# Reading a Predicted Antibody Interface on an Antitoxin's Toxin-Binding Domain

The target is the antitoxin Xre/MbcA/ParS-like toxin-binding domain-containing protein from Photobacterium (the sequence may be one domain of it).

Target sequence: MAKSLEQANELLRSWGATIAQCNTAFPTTADQIESDTRINTLFSIQESLELLFNDAKQRQGFMTSTHKNMFDNHKPLSLIANGKLDDLIEVQRQIRSLVCI

Starting antibody Fv, each chain numbered sequentially: VH: QVHLVQSGSELKKPGASVKVSCKASGYIDTNQLIKWVRQAPGQGLEWMGWIDLEDGRTAYAQGFTGRFVFSLDTSVDTAFLEISSLKTEDTGIYYCATPKIGRDPDTGSLYIDRMVWGRGTLVTVSS VL: QSVLTQPPSASGTPGQSVNISCSGSSSNIGIFSVYWYQQLPGTAPKLLIYRNDERASGVPDRFSGSKSDTSASLAISGLRSEDEADYYCATLDLDLRSVLFGGGTKLTVL

This is the structural model for those sequences.
């Protein structure tokens, strides 16, 4: 099911993103394919967060905190909002790897 | 239905190498990780790490960063674990596993349907 | 170093209830969800409980999980002989950046 930019912005806000961060998470230079990739990556992160935490407050706390030995000493949300696709994909990969099995 | 089919047991001498395979049969989500877990005889489970089916990126738990290598051959839907310079303490059963994830139609929330495990590969290292 | 501590054994008779504890720390259970696995003799592990208290598909409701602070518990009510198995808790540990398994509990049903 395809997700919209509006739904992606709502997701970012649910993680604690400011309006400015929502804007920088989607660079104006991105074409439609890149924008779709960013949207899909955000919802993939949310799927992993739902498996890790069943409480939205915990998910927001995780995304807005610095974590030892993770995310190159940045907050996950800060990397997502910096506009670099590689950083967004790396956040997704690191969070995906945390799903305990 | 997805199944993980692992290669047969191995009997090796110290210093040799072994390559254990884990073939996905049926559908597997390429956005998922293949996890590797070791169990020494009479012991508990040890998490070894994972390989990402999408891009082959790996992570290894502490203690498995040296002689243990995960790899993929996507042409045959197979993950591999290679152990070099085998030691007797490497004796154990090596499992691969991946989750089957579903979505609750009422809430839209993700849930884990089950873990898909291989049968395990016994590796015996003895002089 | 970080560990999840389980009693090495537990026992009960058919029809009784048993709890299996899993003790961790603020770097693991205190942050992340707890998973429980059952391993029947000679078989691969089977997921019972994920996200502290949710049952995997097909797991009977006599299995339940709970978590408080840095500890977790697996409760098994109405014990049956087929419940005789090893039980492992697992969670992520932030300091190790890795999954951590408990040492396992051997449940005997007498």
């Amino acid at each position: 099911m395809a997700k919209s930019l509006e739904q992606a912005n709502e997701l970012l806000r649910s993680w604690g993103a400011t309006i400015a961060q929502c804007n920088t998470a989607f660079p104006t230079t991105a074409d439609q394919i890149e924008s779709d990739t960013r949207i899909n990556t955000l919802f993939s992160i949310q799927e992993s967060l739902e498996l890790l935490f069943n409480d939205a407050k915990q998910r927001q706390g995780f995304m807005t905190s610095t974590h030892k030995n993770m995310f190159d000493n940045h907050k996950p949300l800060s990397l997502i909002a910096n506009g670099k696709l590689d950083d967004l994909i790396e956040v997704q990969r690191q969070i995906r790897s945390l799903v305990c099995i | 239905q997805v199944h993980l089919v692992q290669s047969g047991s191995e009997l090796k001498k110290p210093g040799a190498s072994v390559k254990v395979s884990c073939k996905a049969s049926g559908y597997i989500d390429t956005n998922q990780l293949i996890k590797w877990v070791r169990q020494a005889p009479g012991q508990g489970l040890e998490w070894m790490g994972w390989i990402d089916l999408e891009d082959g990126r790996t992570a290894y738990a502490q203690g498995f960063t040296g002689r243990f290598v995960f790899s993929l051959d996507t042409s045959v839907d197979t993950a591999f674990l290679e152990i070099s310079s085998l030691k007797t303490e490497d004796t154990g059963i090596y499992y691969c596993a991946t989750p089957k994830i579903g979505r609750d139609p009422d809430t839209g929330s993700l849930y884990i349907d089950r873990m898909v495990w291989g049968r395990g590969t016994l590796v015996t290292v003895s002089s | 170093q970080s560990v999840l501590t389980q009693p090495p054994s537990a026992s009960g008779t058919p029809g009784q209830s048993v709890n299996i504890s899993c003790s961790g720390s603020s770097s693991n259970i205190g942050i992340f969800s707890v998973y429980w696995y059952q391993q029947l003799p000679g078989t691969a592990p089977k997921l019972l409980i994920y996200r502290n208290d949710e049952r995997a598909s097909g797991v009977p409701d006599r299995f339940s999980g709970s978590k408080s602070d840095t500890s977790a518990s697996l409760a098994i009510s109405g014990l049956r002989s087929e419940d005789e198995a090893d039980y492992y808790c697992a969670t992520l540990d932030l300091d190790l950046r890795s999954v951590l398994f408990g040492g396992g509990t051997k449940l005997t049903v007498l």

Every structure and every outcome below is computed, a model's own scoring of the interface, and nothing here has been measured in the laboratory.

## CDR-H2 and CDR-H1

The first mutant carries heavy-chain R57N. In the starting design, the reference for now, heavy-chain Arg57 in CDR-H2 packs on the target's Arg93, although the two carry like charges. Here's the takeaway for R57N: predicted binding holds about steady, so the reference keeps Arg57. The new Asn57 barely reaches Arg93. Relief from the like charge may be offset by the lost packing.

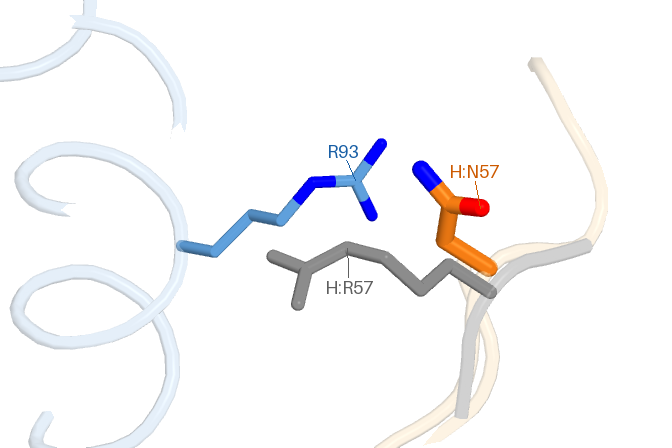
Heavy-chain R57N beside the target's Arg93, with the old side chain in gray, the new one in orange and the target residue in blue. Throughout, dashed lines are the polar contacts of just the one model drawn; a bond that most other predictions lack is treated as absent in the text.

The next mutant carries heavy-chain N31R. Asn31, in CDR-H1, uses its backbone to hydrogen-bond the target's Arg96. Should N31R be adopted, the target is predicted to be held about equally tightly, and the reference again stays as it is. Arg31 forms a salt bridge with the target's Glu47, while the bond to Arg96 is gone. One polar contact seems to have been traded for another.

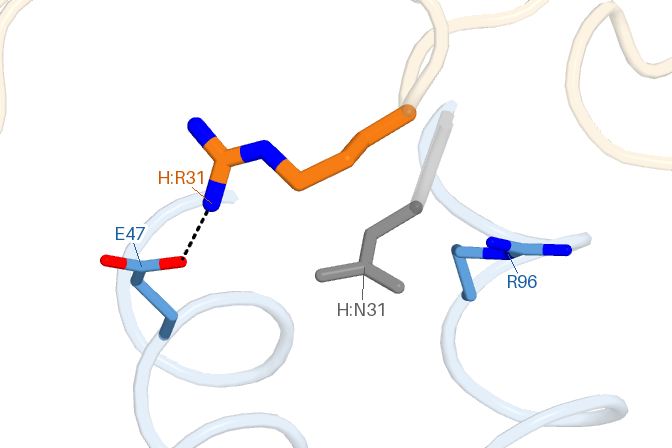
Heavy-chain N31R, with the target's Glu47 and Arg96.

## CDR-L3 and the floor of CDR-H1

Attention moves to light-chain L94D. Leu94, in CDR-L3, packs on the target's His67 and Met70. Swap in L94D and the antibody is predicted to end up a far stronger binder, so Asp94 enters the reference. It hydrogen-bonds to His67 and still packs on it, and the backbone of neighboring light-chain Asp95 now bonds to Asn69. An acidic side chain probably suits this polar stretch, which also holds the basic Lys68, better than a greasy one.

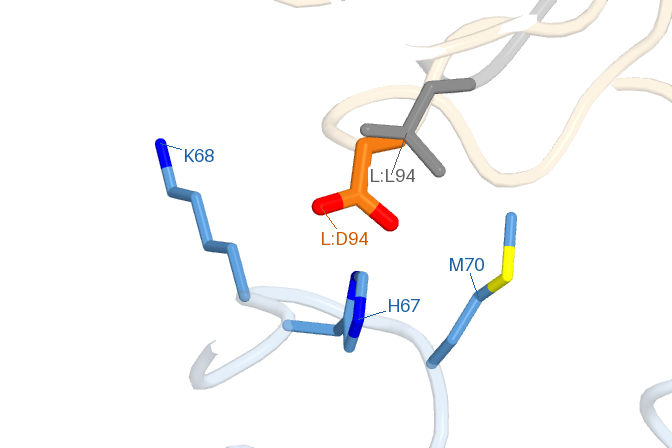
Light-chain L94D, with the target's His67, Lys68 and Met70.

Two edits come together next: heavy-chain L33I + light-chain D95F. Leu33, in CDR-H1, packs on the target's Ser97; Asp95 reaches Asn69 through its backbone. The model annotates this pair as affinity-lowering, and neither edit is kept. Yet Ile33 still packs on Ser97, and Phe95 keeps the backbone bond. The listed contacts don't explain the decline, nor do they show which edit is responsible.

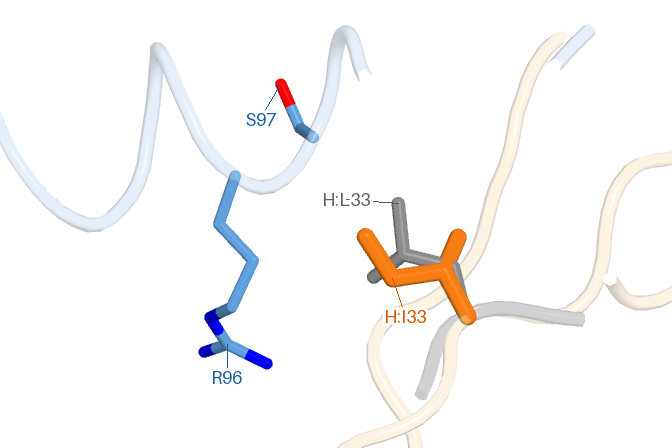
Heavy-chain L33I, with the target's Arg96 and Ser97.

Another change is made to the binder: light-chain L92W + D95S. Leu92, in CDR-L3, packs on the target's Leu98 and Ile101, while Asp95 again offers only its backbone to Asn69. The predicted outcome for binding is a large improvement, and both edits join the reference. Trp92 packs on Met70 and Leu98, and Ser95 keeps the backbone bond. A broad aromatic ring likely suits these two apolar residues, though this mutant alone can't separate the two edits.

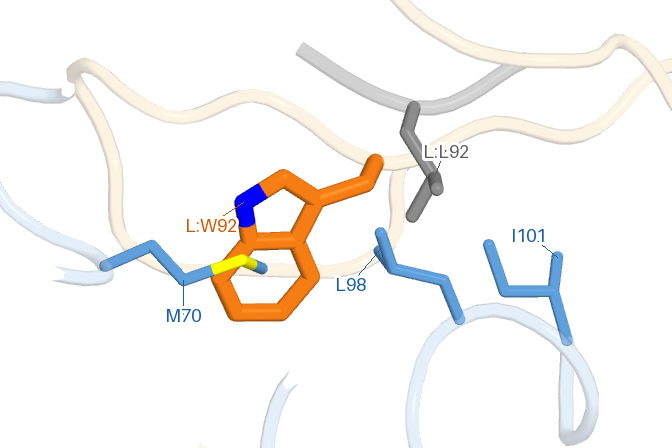
Light-chain L92W, with the target's Met70, Leu98 and Ile101.

## CDR-L1 and its surroundings

The next mutant combines heavy-chain R103Q + light-chain F32Y + S33Y + R97S. In the reference, heavy-chain Arg103 forms a salt bridge with Glu47. On the light chain, Phe32 packs on Phe62 and Leu98, the Ser33 side chain hydrogen-bonds to the backbone of Leu52, and Arg97 packs on Asn69. With these four edits, the overall complex is predicted to be much more loosely bound, and the reference is unchanged. The pose shifts. Heavy-chain Gln103 and light-chain Ser97 find no steady partner, Tyr32 only grazes Arg96, and Tyr33 packs on the target's Gln94 and Ser97. Neutral Gln103 can't replace the lost salt bridge, which may be part of the cost.

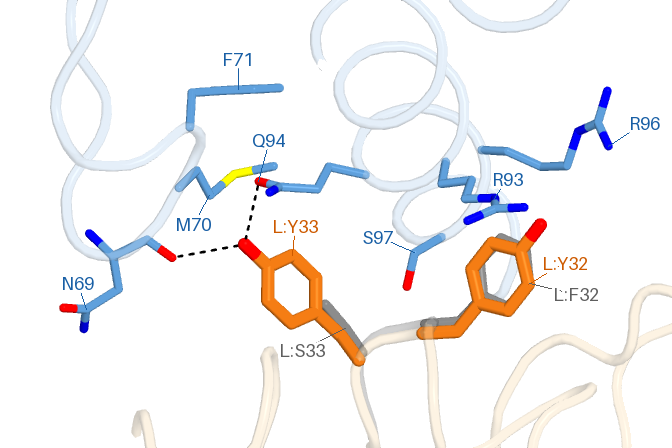
Light-chain S33Y and F32Y, with the target's Asn69, Met70, Phe71, Arg93, Gln94, Arg96 and Ser97.

Four more edits arrive together: heavy-chain L33S + A97P and light-chain A90D + S95N. Heavy-chain Leu33 packs on the target's Ser97 and Cys100, and Ala97 lightly brushes Cys100. Light-chain Ala90 lightly brushes Ile101, and Ser95 holds Asn69 through its backbone. Here's the takeaway for this set: predicted binding deteriorates sharply, and none of it is retained. Ser33 makes only slight contact with the target's Ser97, Pro97 makes no steady contact, Asp90 sits beside Ile101, and Asn95 loses the backbone bond. Small, polar Ser33 probably fills this spot less well than leucine, but the four effects can't be separated.

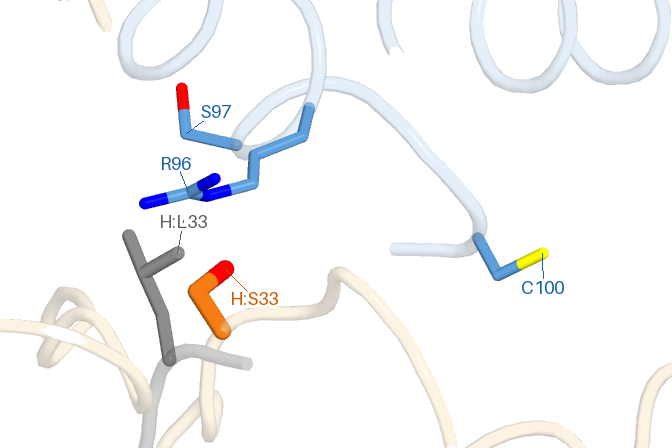
Heavy-chain L33S, with the target's Arg96, Ser97 and Cys100.

The following mutant has heavy-chain N31I + light-chain F32D + R97D + V99A. Asn31 contacts Arg96, partly through a backbone hydrogen bond; Phe32 packs on Phe62 and Leu98; Arg97 packs on Asn69; Val99 packs on Ile101. Should these edits be adopted, the target is predicted to be held far more weakly, so the reference stands. The antibody settles in a different pose. Asp32 does gain a salt bridge with Arg96, but Ile31 and Asp97 have no steady contact, and Ala99 has little. The new charge pair apparently doesn't make up for the packing lost.

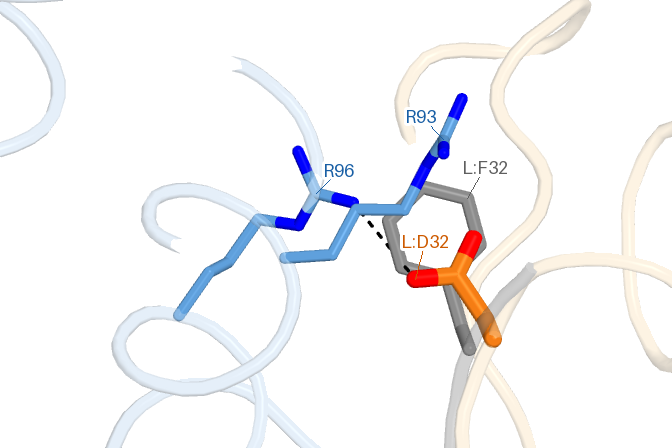
Light-chain F32D, with the target's Arg93 and Arg96.

Light-chain I31D + Y35L follows. Ile31 has only a slight contact with Phe53, whereas the Tyr35 side chain hydrogen-bonds to the backbone of Val99 and packs on Ile101. Swap in this pair and the antibody is predicted to end up a far weaker binder than the reference, which is kept. The pose shifts, although Asp31 gains a salt bridge with Arg93 and Leu35 packs on Cys100 and Ile101. Leucine has no hydroxyl with which to replace tyrosine's hydrogen bond, a plausible part of the loss.

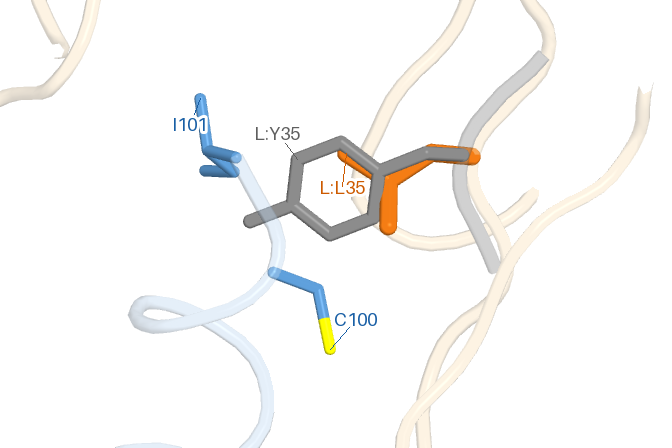
Light-chain Y35L, with the target's Cys100 and Ile101.

## CDR-H2, CDR-H3 and CDR-L1 together

Now comes heavy-chain R57D + P99V + S109L with light-chain S33P. Arg57 forms a salt bridge with Glu90 but lies close to like-charged Arg93. Pro99 packs on Cys100, Ser109 has no steady contact, and the Ser33 side chain bonds to the backbone of Leu52. The model annotates this mutant as affinity-enhancing, by a plain margin, and all four edits enter the reference. Asp57 forms a salt bridge with Arg93, though it now sits near like-charged Glu90. Val99 still packs on Cys100, Leu109 grazes Glu50, and Pro33 packs on Leu52 and Phe53. The opposite charge facing Arg93 may help, but the four contributions remain unseparated.

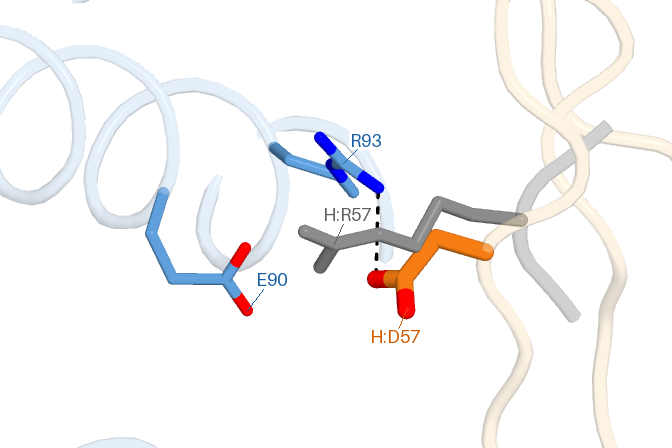
Heavy-chain R57D, with the target's Glu90 and Arg93.

## CDR-L2 and the framework beside it

A single change is made to the binder: light-chain Y50N. Tyr50 is a framework residue that barely meets the target's Leu51. The predicted outcome for binding is a steep decline, and Tyr50 stays. Asn50 has no steady contact, Tyr35 loses its bond to the backbone of Val99, and Arg51 loses its packing on Leu51 and Phe53. Tyr50 may matter mainly by supporting its neighbors, since its own contact is so small.

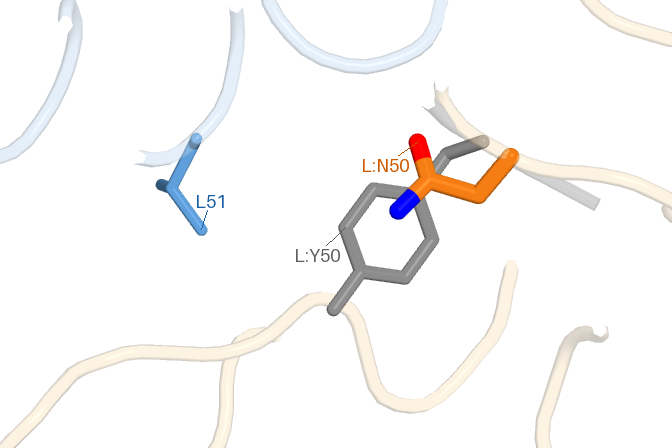
Light-chain Y50N, with the target's Leu51.

The next mutant is heavy-chain D52N + light-chain R51T. Asp52 forms salt bridges with Arg93 and Arg96. The Arg51 side chain bonds to the backbone of Glu50 and packs along Leu51, Leu52, Phe53 and Asn54. With this pair, the overall complex is predicted to be far more loosely bound, and the reference doesn't change. The pose is a different one: Asn52 barely meets Leu51, and Thr51 reaches Asn69 through its backbone. Neutral asparagine can't form asparate's salt bridges, and short threonine can't span arginine's surface, so either loss could contribute.

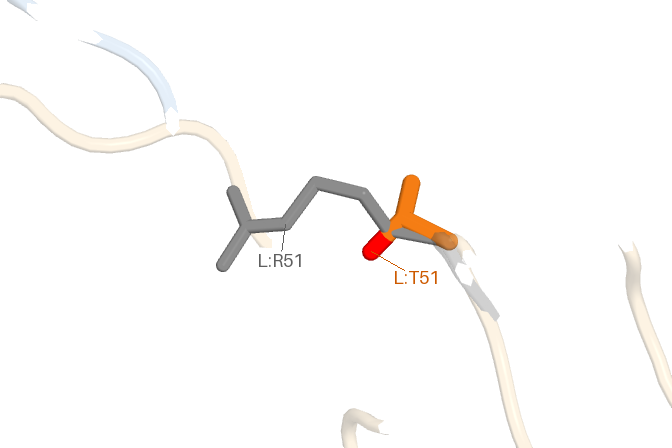
Light-chain R51T, with no target residue close enough to be drawn.

## The light-chain core and the paired-chain rim

Light-chain V99E is tested alone. Val99, in CDR-L3, packs on the target's Ile101. Here's the takeaway for V99E: predicted binding deteriorates, and valine remains. Glu99 still packs on Ile101, but heavy-chain Asp52 and Asp55 both lose salt bridges with Arg93. A charged side chain is probably a poor match for apolar Ile101.

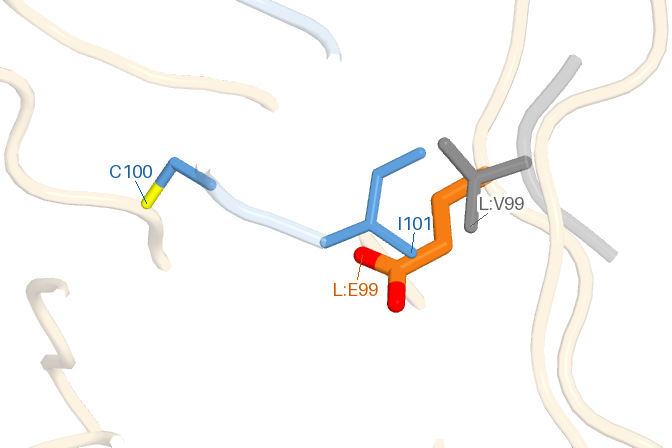
Light-chain V99E, with the target's Cys100 and Ile101.

Then comes heavy-chain W50Y + D55A + I101L with light-chain R51Q. Trp50 packs on Arg93 and Ser97, Asp55 forms a salt bridge with Arg93, heavy-chain Ile101 packs on Leu51, and Arg51 grips the stretch from Glu50 to Asn54. Should these edits be adopted, the target is predicted to be held more weakly, so they are set aside. Tyr50 keeps only Ser97, Ala55 barely meets Arg93, Leu101 still packs on Leu51, and Gln51 keeps much of its grip but loses Phe53. Uncharged Ala55 can't pair with Arg93, one possible cause among four edits.

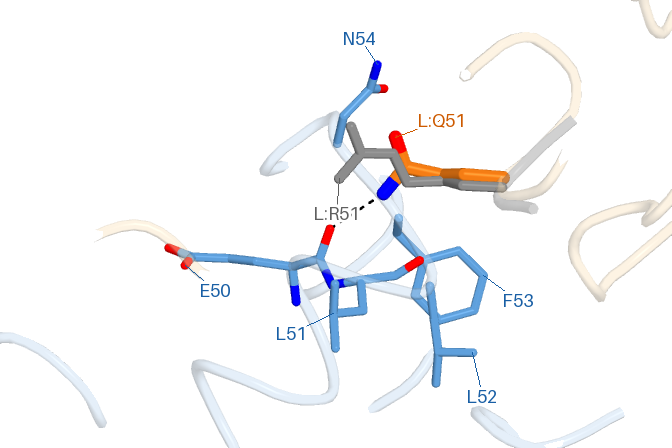
Light-chain R51Q, with the target's Glu50, Leu51, Leu52, Phe53 and Asn54.

Light-chain W92I is another single edit. Trp92 packs on Met70 and Leu98. Swap in W92I and the antibody is predicted to end up a far weaker binder than the reference, which keeps its tryptophan. Ile92 holds Leu98 but not Met70, the pose shifts, and heavy-chain Asp52 loses its salt bridge with Arg93. Isoleucine is smaller and has no aromatic ring, so it likely covers too little of this apolar surface.

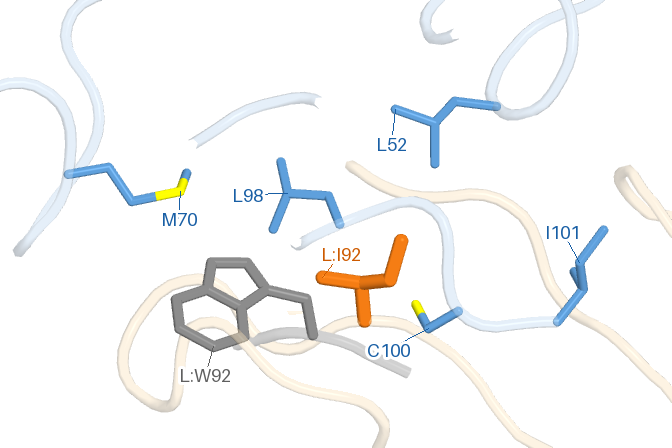
Light-chain W92I, with the target's Leu52, Met70, Leu98, Cys100 and Ile101.

The next mutant carries light-chain P33R + V99P. Pro33 packs on Leu52 and Phe53, and Val99 packs on Ile101. The model annotates the pair as strongly affinity-lowering, and both edits are dropped. It can't place this mutant reliably, so there are no trustworthy new contacts to explain the fall or divide the blame.

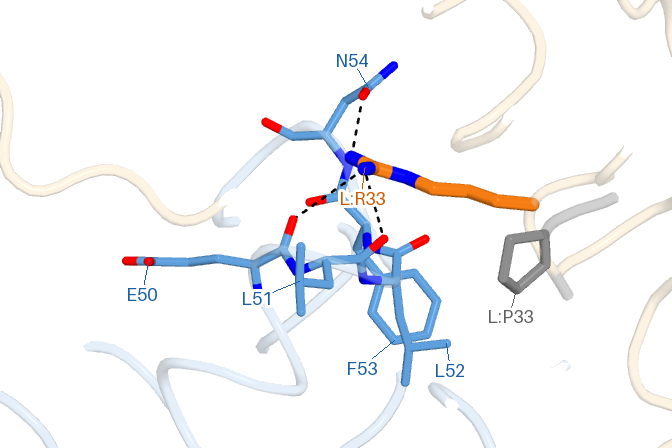
Light-chain P33R, with the target's Glu50, Leu51, Leu52, Phe53 and Asn54.

## The final complex

The last reference is the best design overall, predicted to bind far more strongly than the start. It combines heavy-chain R57D + P99V + S109L with light-chain S33P + L92W + L94D + D95S.

Final design: VH: QVHLVQSGSELKKPGASVKVSCKASGYIDTNQLIKWVRQAPGQGLEWMGWIDLEDGDTAYAQGFTGRFVFSLDTSVDTAFLEISSLKTEDTGIYYCATVKIGRDPDTGLLYIDRMVWGRGTLVTVSS VL: QSVLTQPPSASGTPGQSVNISCSGSSSNIGIFPVYWYQQLPGTAPKLLIYRNDERASGVPDRFSGSKSDTSASLAISGLRSEDEADYYCATWDDSLRSVLFGGGTKLTVL

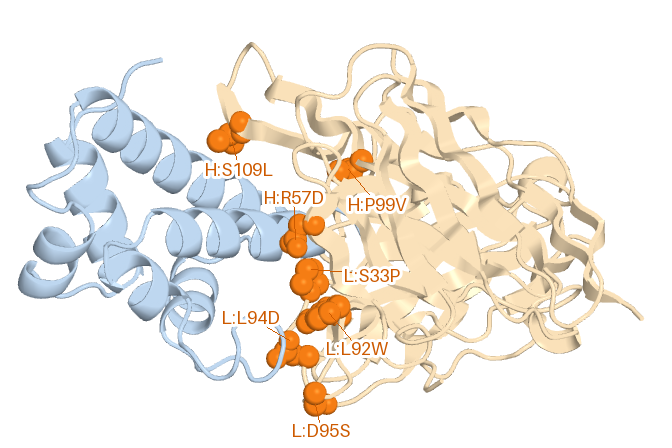
The whole final complex, with the target in pale blue, the binder in pale orange and the side chains that differ from the start as orange spheres.

## What this target wants from a binder

The predictions speak most clearly where an edit stands alone. At light-chain 94 they favor aspartate over leucine, facing the target's His67 to Met70 loop. At light-chain 92 they favor tryptophan against Met70 and Leu98: isoleucine alone costs a great deal, though tryptophan's own arrival came with D95S. Light-chain Tyr50 is worth keeping despite its slight contact, and light-chain 99 favors valine over glutamate beside Ile101.

Other lessons are less certain because edits came together. Heavy-chain Asp52, Asp55 and Asp57 offer negative charge to Arg93, and Asp52 also to Arg96; mutants that neutralize Asp52 or Asp55 fare worse, but always with other edits. At heavy-chain 57, asparagine alone changes little from arginine, while aspartate appears only within a successful group. Light-chain Phe32, Tyr35 and Arg51 and heavy-chain Leu33 also look worth preserving: every mutant that replaces one of them falls, though never through that edit alone.

Overall, the predictions favor acids facing the arginines, broad apolar or aromatic side chains over Met70, Leu98 and Ile101, and a long side chain along Glu50 to Asn54. They advise against placing charge beside Ile101, shrinking Trp92, or assuming that a new salt bridge will repay lost packing.